The surface this binder covers is a patch of strands and loops on an ImmA/IrrE family metallo-endopeptidase from Streptococcus uberis. The strands offer mostly aromatic and aliphatic side chains, while one loop is rich in acidic residues and another carries a pair of tyrosines.

Target sequence: MTAEELCESHGIPIYYFEGNDIDKEGIYNPYYNAIAINSNLDGIKKKKVIYHEFGHKDHTINFYNIHREKAEAQANRKMIRCLLEEYLPQLEDISEFNYIQFMEFAELTTNAEEAIILEELRKLVGN

The starting design is a helical minibinder of 85 residues: GVEEIIKKIKEIVEKYKGNIEKAVKEFMKALKELQDKYNPKEVVKKYPEFKEVLIKMKKIIRENKEKAKKVVDVSDLLSVYILLQ

The predicted pose of the binder on its target:
Amino acid sequence: MTAEELCESHGIPIYYFEGNDIDKEGIYNPYYNAIAINSNLDGIKKKKVIYHEFGHKDHTINFYNIHREKAEAQANRKMIRCLLEEYLPQLEDISEFNYIQFMEFAELTTNAEEAIILEELRKLVGN
Amino acid sequence: GVEEIIKKIKEIVEKYKGNIEKAVKEFMKALKELQDKYNPKEVVKKYPEFKEVLIKMKKIIRENKEKAKKVVDVSDLLSVYILLQ
Repeated sequence: MTAEELCESHGIPIYYFEGNDIDKEGIYNPYYNAIAINSNLDGIKKKKVIYHEFGHKDHTINFYNIHREKAEAQANRKMIRCLLEEYLPQLEDISEFNYIQFMEFAELTTNAEEAIILEELRKLVGN
Repeated sequence: GVEEIIKKIKEIVEKYKGNIEKAVKEFMKALKELQDKYNPKEVVKKYPEFKEVLIKMKKIIRENKEKAKKVVDVSDLLSVYILLQ
């Protein structure tokens, strides 16, 4: 299931805007329950932005305005979780999971992201 | 009705005469009024004059994006792009 298919299955259509018009990668619009994505994005970068904005689907406007940093952290965690849920089934065995290889695939680089990967992996495999 | 709100939106775009920040702000306020009472995606299909005003506003935003971003959120600006699909 592609990132676009995931969003559509939740009733969240994806629209594109000309990347030169607005200096933004993407945004979730709560009024239309829709995601707008910069048309210059491609590959894993596009997928990451879609999953991040998808992570805002349960954030009310009021929650986002009051708890912006928390909302962004939750969206990043959701993005990592969506990437893991896509990545793990491609392995023949979950014991083959290597977080360094996953971080290379997902273009993730920070210690904070590594910690989130391990936390979300534990939740997915029931630890 | 919806025709009255569309007329209001049309006048904002046509009447602003170079004050971009005021025009964008007033436009988005009127668009939110339309969104509160009607489904704008259906309105754009039914009323060609509304689509024409959205095209004009998209051009204004594109040509004046830094000024537009000063007065309204990017999410609101992207509503114009969403409606024009």

The binder's fifth helix lies across the strands, placing Leu78, Tyr81 and Ile82 among the target's Tyr15, Phe17, Ile22 and Ile27. Its fourth helix presents Lys58, Arg62 and Lys65 to the acidic loop, around target Glu18 and Asp21. Binder Gln35, Pro40 and Leu83 meet the other loop, at target Tyr31 and Tyr32.

Each trial mutates the best design so far, the incumbent, and is compared with it. All structures and outcomes here are model predictions, untested by experiment.

Trial 1 pairs Q35R with L83I, and is predicted to improve binding. In the binder's second helix, Gln35 rested against target Tyr31 and made hydrogen bonds with both tyrosines; arginine keeps only the packing on Tyr31. Binder Ile83 touches target Tyr32 as leucine did, and the hydrogen bond from binder Ser79 to target Asn29 disappears. These losses do not explain the gain, and neither mutation can be credited alone. Both pass into the incumbent.

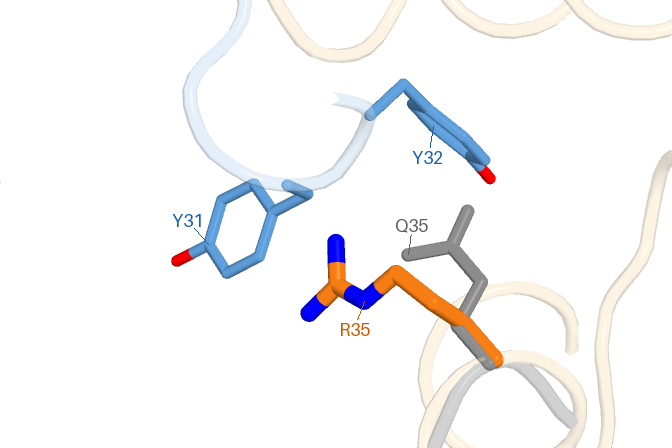
Q35R beside target Tyr31 and Tyr32, with the old side chain in gray, the new one in orange and target residues in blue. In every panel, a dashed line is a polar contact in that particular model; the text counts only contacts that most of the models share.

Trial 2 combines R35L and Q85E. By the model, this design is far less likely to bind. In the incumbent, Arg35 lies against target Tyr31, while the terminal Gln85 touches target Tyr15 and hydrogen-bonds to the backbone of Tyr16. The variant cannot be placed reliably, so its contacts are unknown. Losing a polar side chain at 35 could be responsible, as could replacing an amide with a carboxylate that cannot donate a hydrogen bond. Neither mutation is kept.

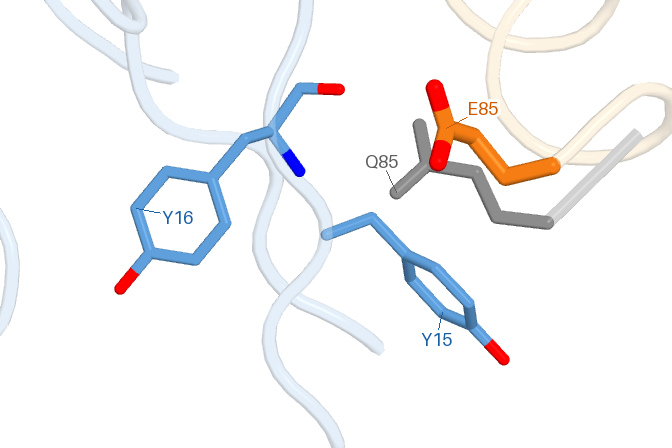
Q85E with target Tyr15 and Tyr16.

In trial 3, L77Y, L78M and I83A together rank lower than the incumbent. Binder Tyr77 leans on target Ile22, which leucine only grazed. At 78, methionine exchanges leucine's partners, target Phe17, Ile22 and Ile27, for target Asn29, Ala34, Ile35 and Ala36. Binder Ala83 loses hold of target Tyr32, and the salt bridge to target Glu18 passes from binder Lys58 to Arg62. With so much rearranged, no single cause stands out, and the incumbent stays.

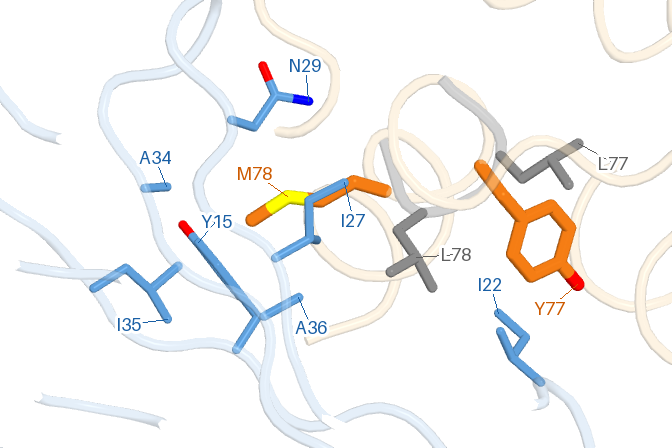
L78M and L77Y among target residues including Ile22, Ile27, Asn29 and Ala36.

Trial 4 makes L78M alone, which is predicted to impair binding. This time methionine retains leucine's contacts with target Phe17, Ile22 and Ile27 and also reaches Ala36. Touching more residues need not mean fitting better: branched leucine may fill this hydrophobic site more snugly, with less flexibility to give up. The binder keeps Leu78.

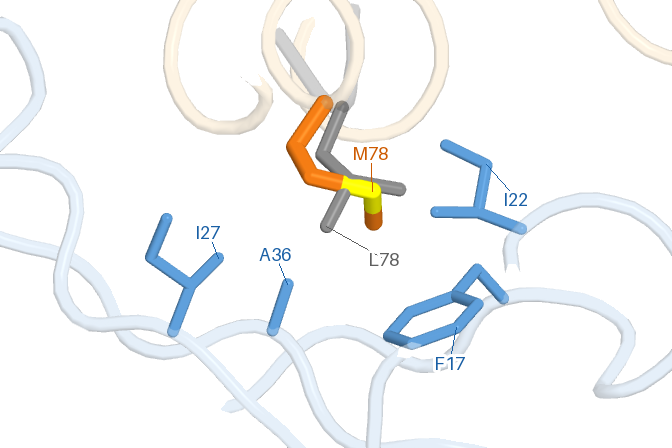
L78M with target Phe17, Ile22, Ile27 and Ala36.

With K69Q in trial 5, the modelled interface improves. Lys69, in the binder's fourth helix, hardly reached target Asp23. Glutamine settles against both Ile22 and Asp23 and hydrogen-bonds to the Asp23 backbone. Nearby, binder Ile61 and Val74 gain contact with target Ile22, and binder Lys65 with target Asp23. A neutral amide that engages the main chain apparently serves better here than a positive charge merely close to an acidic loop. K69Q is carried forward.

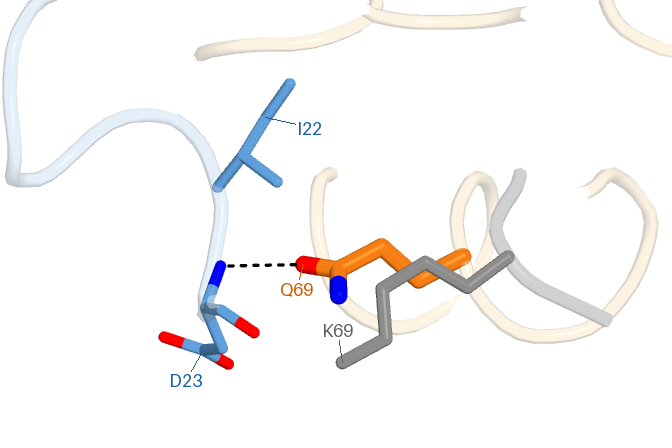
K69Q next to target Ile22 and Asp23.

Trial 6 introduces P40R and L77R, a pair predicted to be severely damaging. Pro40, in the binder's third helix, sat against target Tyr32, and binder Leu77 was at the fringe of target Ile22. The model finds no convincing arrangement for the variant. A long, charged side chain might replace proline's compact ring poorly, or be awkward beside the hydrophobic patch, but the two effects cannot be separated. Both mutations are dropped.

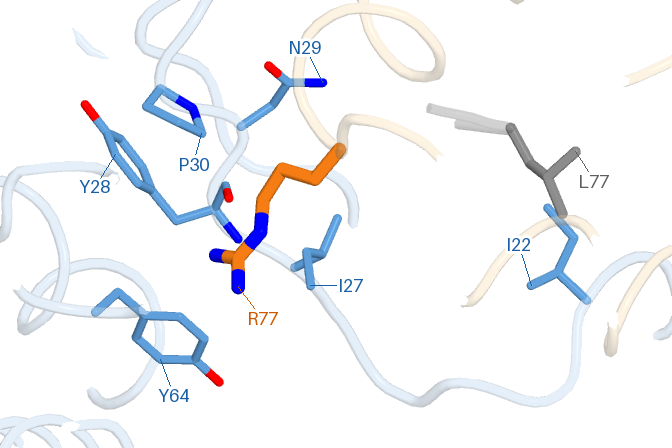
L77R, laid onto the earlier design's pose, near target residues including Ile22, Ile27, Tyr28 and Asn29.

Trial 7 tests S75V, and the design ranks higher. Ser75, in the binder's fifth helix, made a backbone hydrogen bond to target Asn29. Valine preserves it and adds packing against target Ile27 and Asn29, which plausibly accounts for the gain. The neighbours adjust too: binder Ser79 recovers its hydrogen bond to target Asn29 and binder Leu77 meets target Ile22, although binder Ile61 and Tyr81 leave Ile22 and binder Leu78 leaves target Ile27. Val75 joins the incumbent.

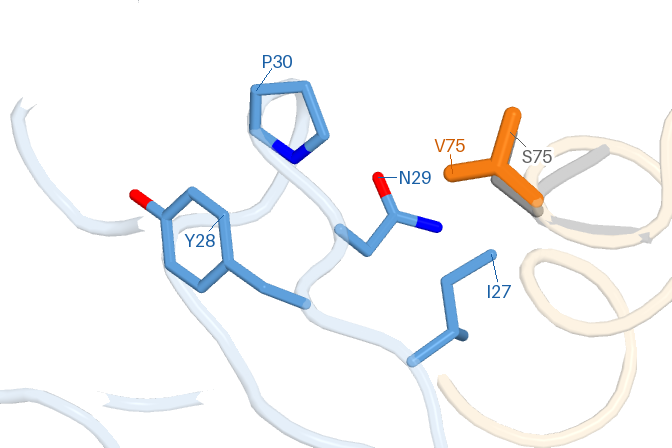
S75V alongside target Ile27, Tyr28, Asn29 and Pro30.

E66I, in trial 8, is predicted to impair binding greatly. Glu66, in the binder's fourth helix, has no lasting contact with the target, and the variant has no dependable bound structure, so contacts cannot explain the result. One possibility is an effect on the binder itself, since isoleucine favors helices less than glutamate does and cannot form salt bridges. Glu66 is retained.

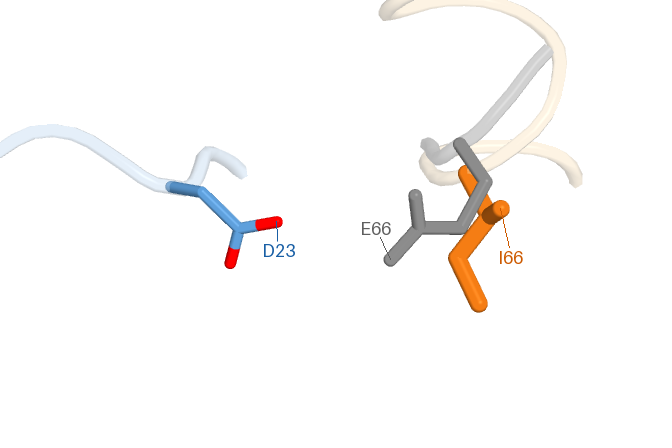
E66I, superimposed on the earlier design's pose, with target Asp23.

Trial 9 takes R35L by itself, and it ranks far lower. The incumbent's Arg35 now lies against both target Tyr31 and Tyr32; with leucine, the binder's position becomes uncertain. This mutation could therefore have sufficed for the result of trial 2, leaving the effect of Q85E unknown. Both glutamine and arginine support a modelled complex, which suggests that the site prefers an extended side chain with a polar tip. Arg35 stays.

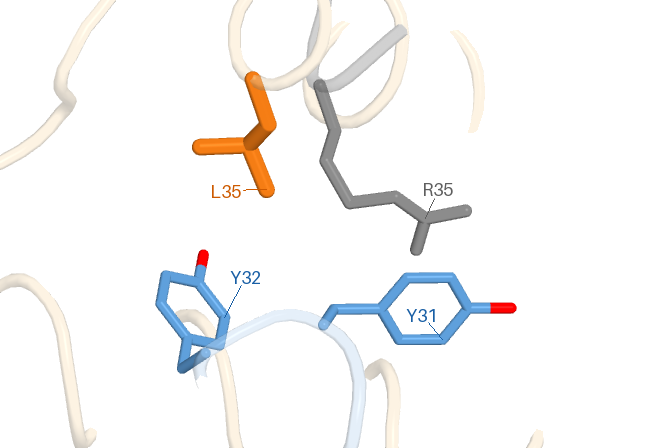
R35L beside target Tyr31 and Tyr32.

Trial 10 brings together R35F, R62E and L77F, making binding much less likely by the model. The original binder residues touched the target's tyrosine pair, Asp21 and Ile22, respectively, and no trustworthy contacts are available for their replacements. Glutamate at 62 could repel target Asp21, and phenylalanine at 35 lacks a polar tip, but any of the mutations may contribute. The incumbent is unchanged.

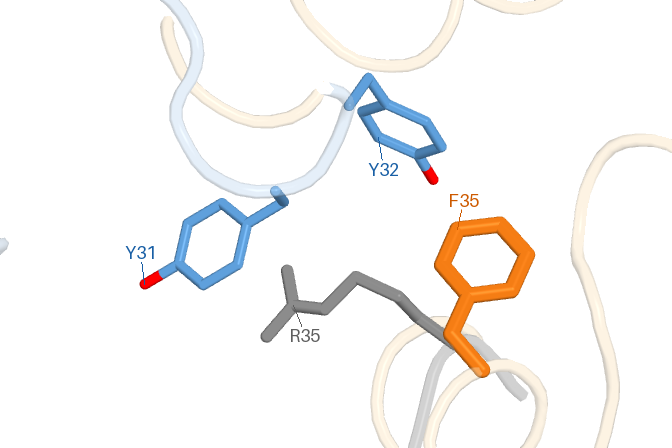
R35F, laid onto the earlier design's pose, with target Tyr31 and Tyr32.

In trial 11 the mutation is I83A, predicted to be highly damaging. Binder Ile83 lay against target Tyr32, and with alanine the model no longer settles on a binding position. A methyl group is probably too short to cover the ring. Alanine also lost that contact in trial 3, although the penalty was smaller in that different combination. Ile83 remains.

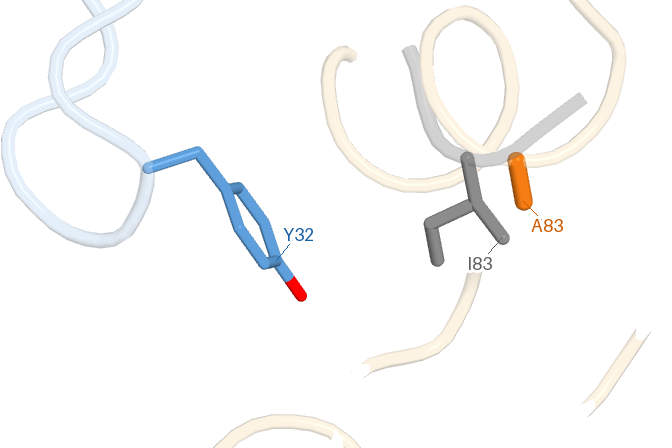
I83A next to target Tyr32.

Trial 12 makes Q69F, and the modelled interface deteriorates sharply. Phenylalanine still touches target Ile22 but gives up glutamine's packing and backbone hydrogen bond at Asp23. Binder Lys65 also loses its contact and salt bridge with that aspartate. Some packing is gained along the fifth helix, evidently without compensating. Together with trial 5, this suggests that glutamine's fit to the loop backbone matters more than bulk, and Gln69 is kept.

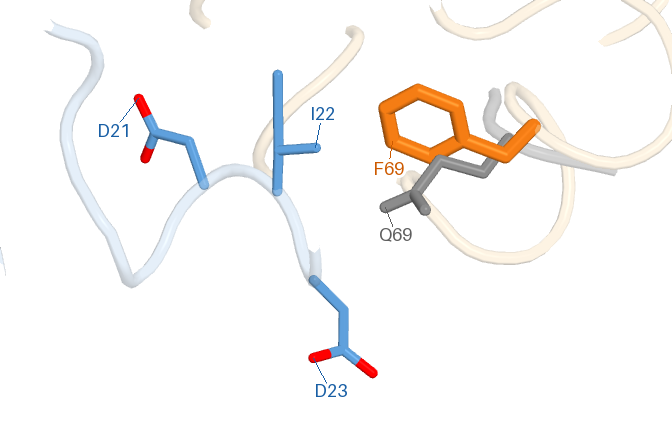
Q69F with target Asp21, Ile22 and Asp23.

K65H follows in trial 13 and ranks lower. Binder Lys65 stretched along the acidic loop, hydrogen-bonding to the backbone of target Asn20, touching Asp21 and forming a salt bridge with Asp23. Histidine holds only the Asp21 contact, and the bridge between binder Lys58 and target Glu18 also goes. Being shorter and mostly uncharged, histidine probably cannot span the same groups. The incumbent stands.

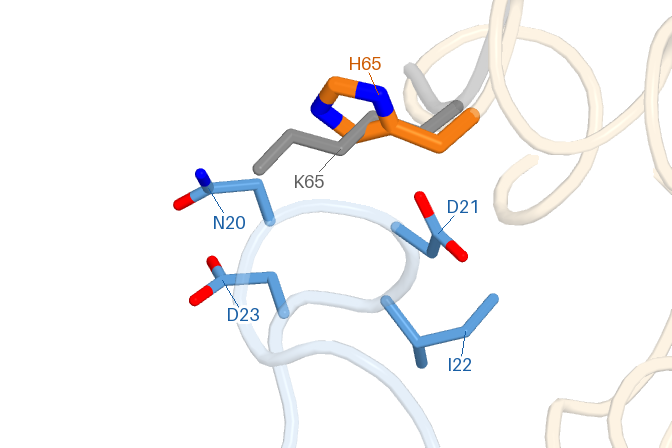
K65H beside target Asn20, Asp21, Ile22 and Asp23.

Trial 14 combines Y38H, A68V and V74E, and the set is predicted to be advantageous. Binder positions 38, in a loop, and 68, in the fourth helix, make no persistent target contact before or after. Binder Val74 touched target Ile22, Lys24 and Ile27, whereas glutamate touches only Lys24. Binder Ile61, Val75 and Leu78 gain packing on target Ile22, Tyr31 and Ile27, respectively, while binder Leu77 draws away from Ile22. Charge attraction to Lys24 may help, though no salt bridge is modelled, and the other mutations might act within the binder. The credit belongs to the set, and all three are adopted.

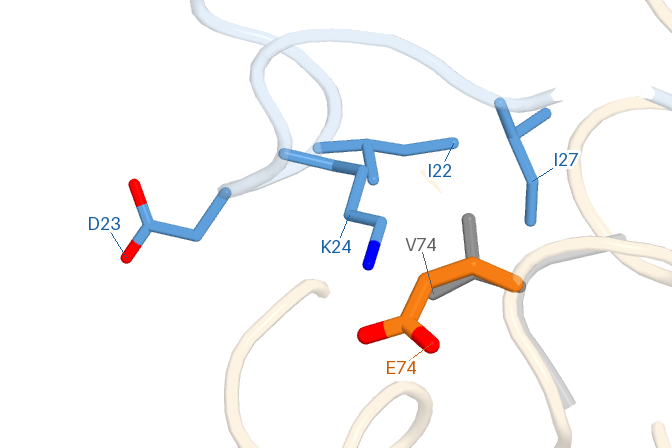
V74E with target Ile22, Asp23, Lys24 and Ile27.

Trial 15, I83L, restores the starting residue and is predicted to be tolerated, ranking about level with the incumbent. Either side chain lies against target Tyr32, although with leucine binder Arg35 loses contact with that ring. Hydrophobic size seems to count for more than branching here. The result also hints that Q35R drove the gain in trial 1, but the background has since changed. Ile83 stays in place.

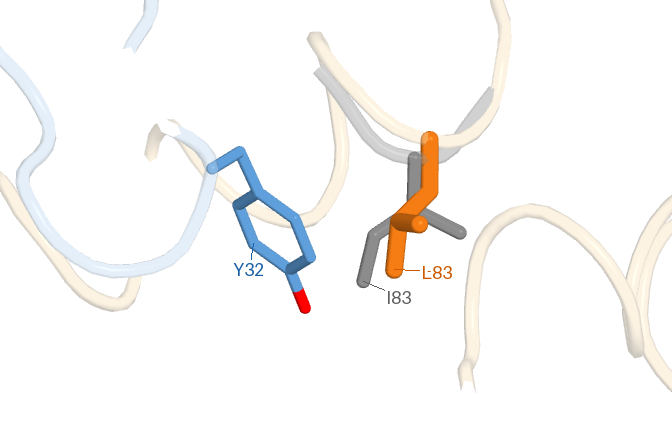
I83L beside target Tyr32.

With S79A in trial 16, the modelled interface deteriorates greatly. Binder Ser79 hydrogen-bonded to target Asn29 and touched Tyr32; alanine sustains neither contact. Since the mutation removes only a hydroxyl and other contacts hold, that group appears important in this incumbent, even though the design in trial 1 advanced while losing the same bond. Serine is retained.

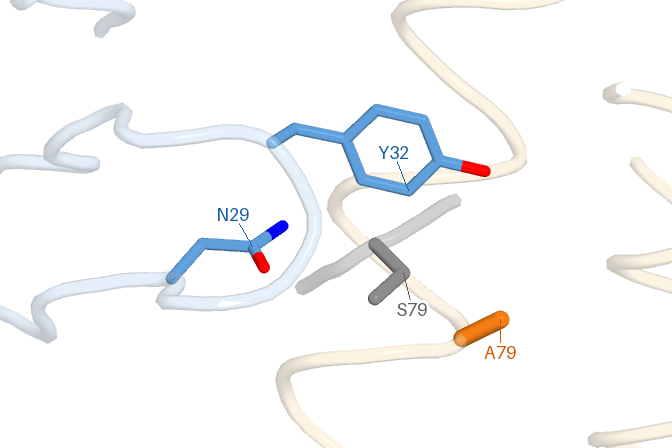
S79A with target Asn29 and Tyr32.

Trial 17 pairs K65Y with L77M, and the design is far less likely to bind, by the model. Binder Lys65 bonded to the backbone of target Asn20 and lay against Asp21 and Ile22, while binder Leu77 only brushed Ile22. The variant yields no reliable complex. A ring at 65 may suit the acidic loop poorly, as histidine suggested, but a contribution from L77M cannot be excluded. Neither is kept.

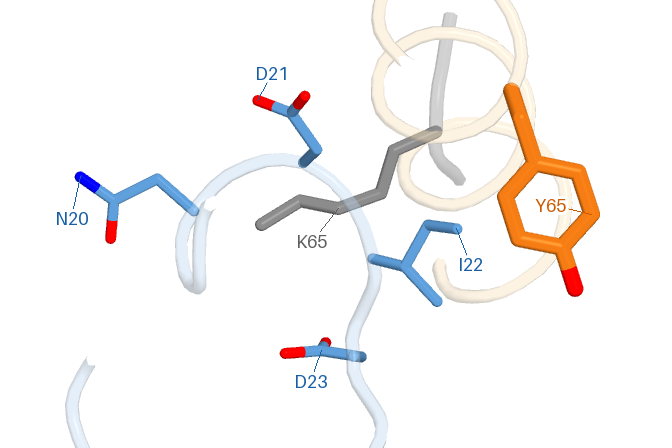
K65Y, overlaid on the earlier design's pose, with target Asn20, Asp21, Ile22 and Asp23.

The best design overall is that of trial 14, carrying Q35R, Y38H, A68V, K69Q, V74E, S75V and L83I. It ranks far higher than the starting design, and its interface is predicted with confidence.

Final sequence: GVEEIIKKIKEIVEKYKGNIEKAVKEFMKALKELRDKHNPKEVVKKYPEFKEVLIKMKKIIRENKEKVQKVVDEVDLLSVYIILQ

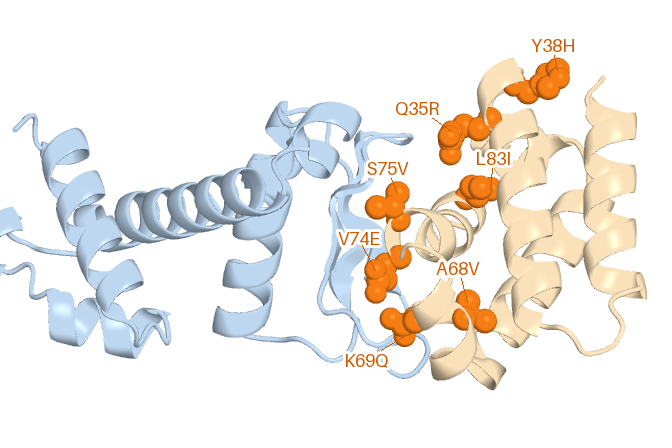
The whole final complex, with the target in pale blue, the binder in pale orange and the side chains that differ from the start as orange spheres.

Over this target's strands, the predictions favor a helix with well-fitted hydrophobic side chains: binder Leu78 against target Phe17, Ile22 and Ile27, and binder Val75 against target Ile27, with the hydroxyl of binder Ser79 bonding to target Asn29. Binder Tyr81 and Ile82 complete this face, though they were never varied. At target Tyr31 and Tyr32, the model prefers isoleucine or leucine at binder position 83 and a long polar residue such as arginine at 35, with Pro40 alongside.

Along the acidic loop, the predictions favor side chains that can hydrogen-bond to the target's backbone, namely binder Lys65 and Gln69. Binder Lys58 and Arg62 face target Glu18 and Asp21, and binder Glu74 sits by target Lys24, although none was tested alone.

The single changes the predictions disfavor are alanine at binder position 79 or 83, methionine at 78, leucine at 35, histidine at 65, phenylalanine at 69 and, despite its lack of a steady target contact, the replacement of Glu66 by isoleucine. Every replacement of Leu77 also ranked lower, but always in company with other mutations, so the preference at that position remains open.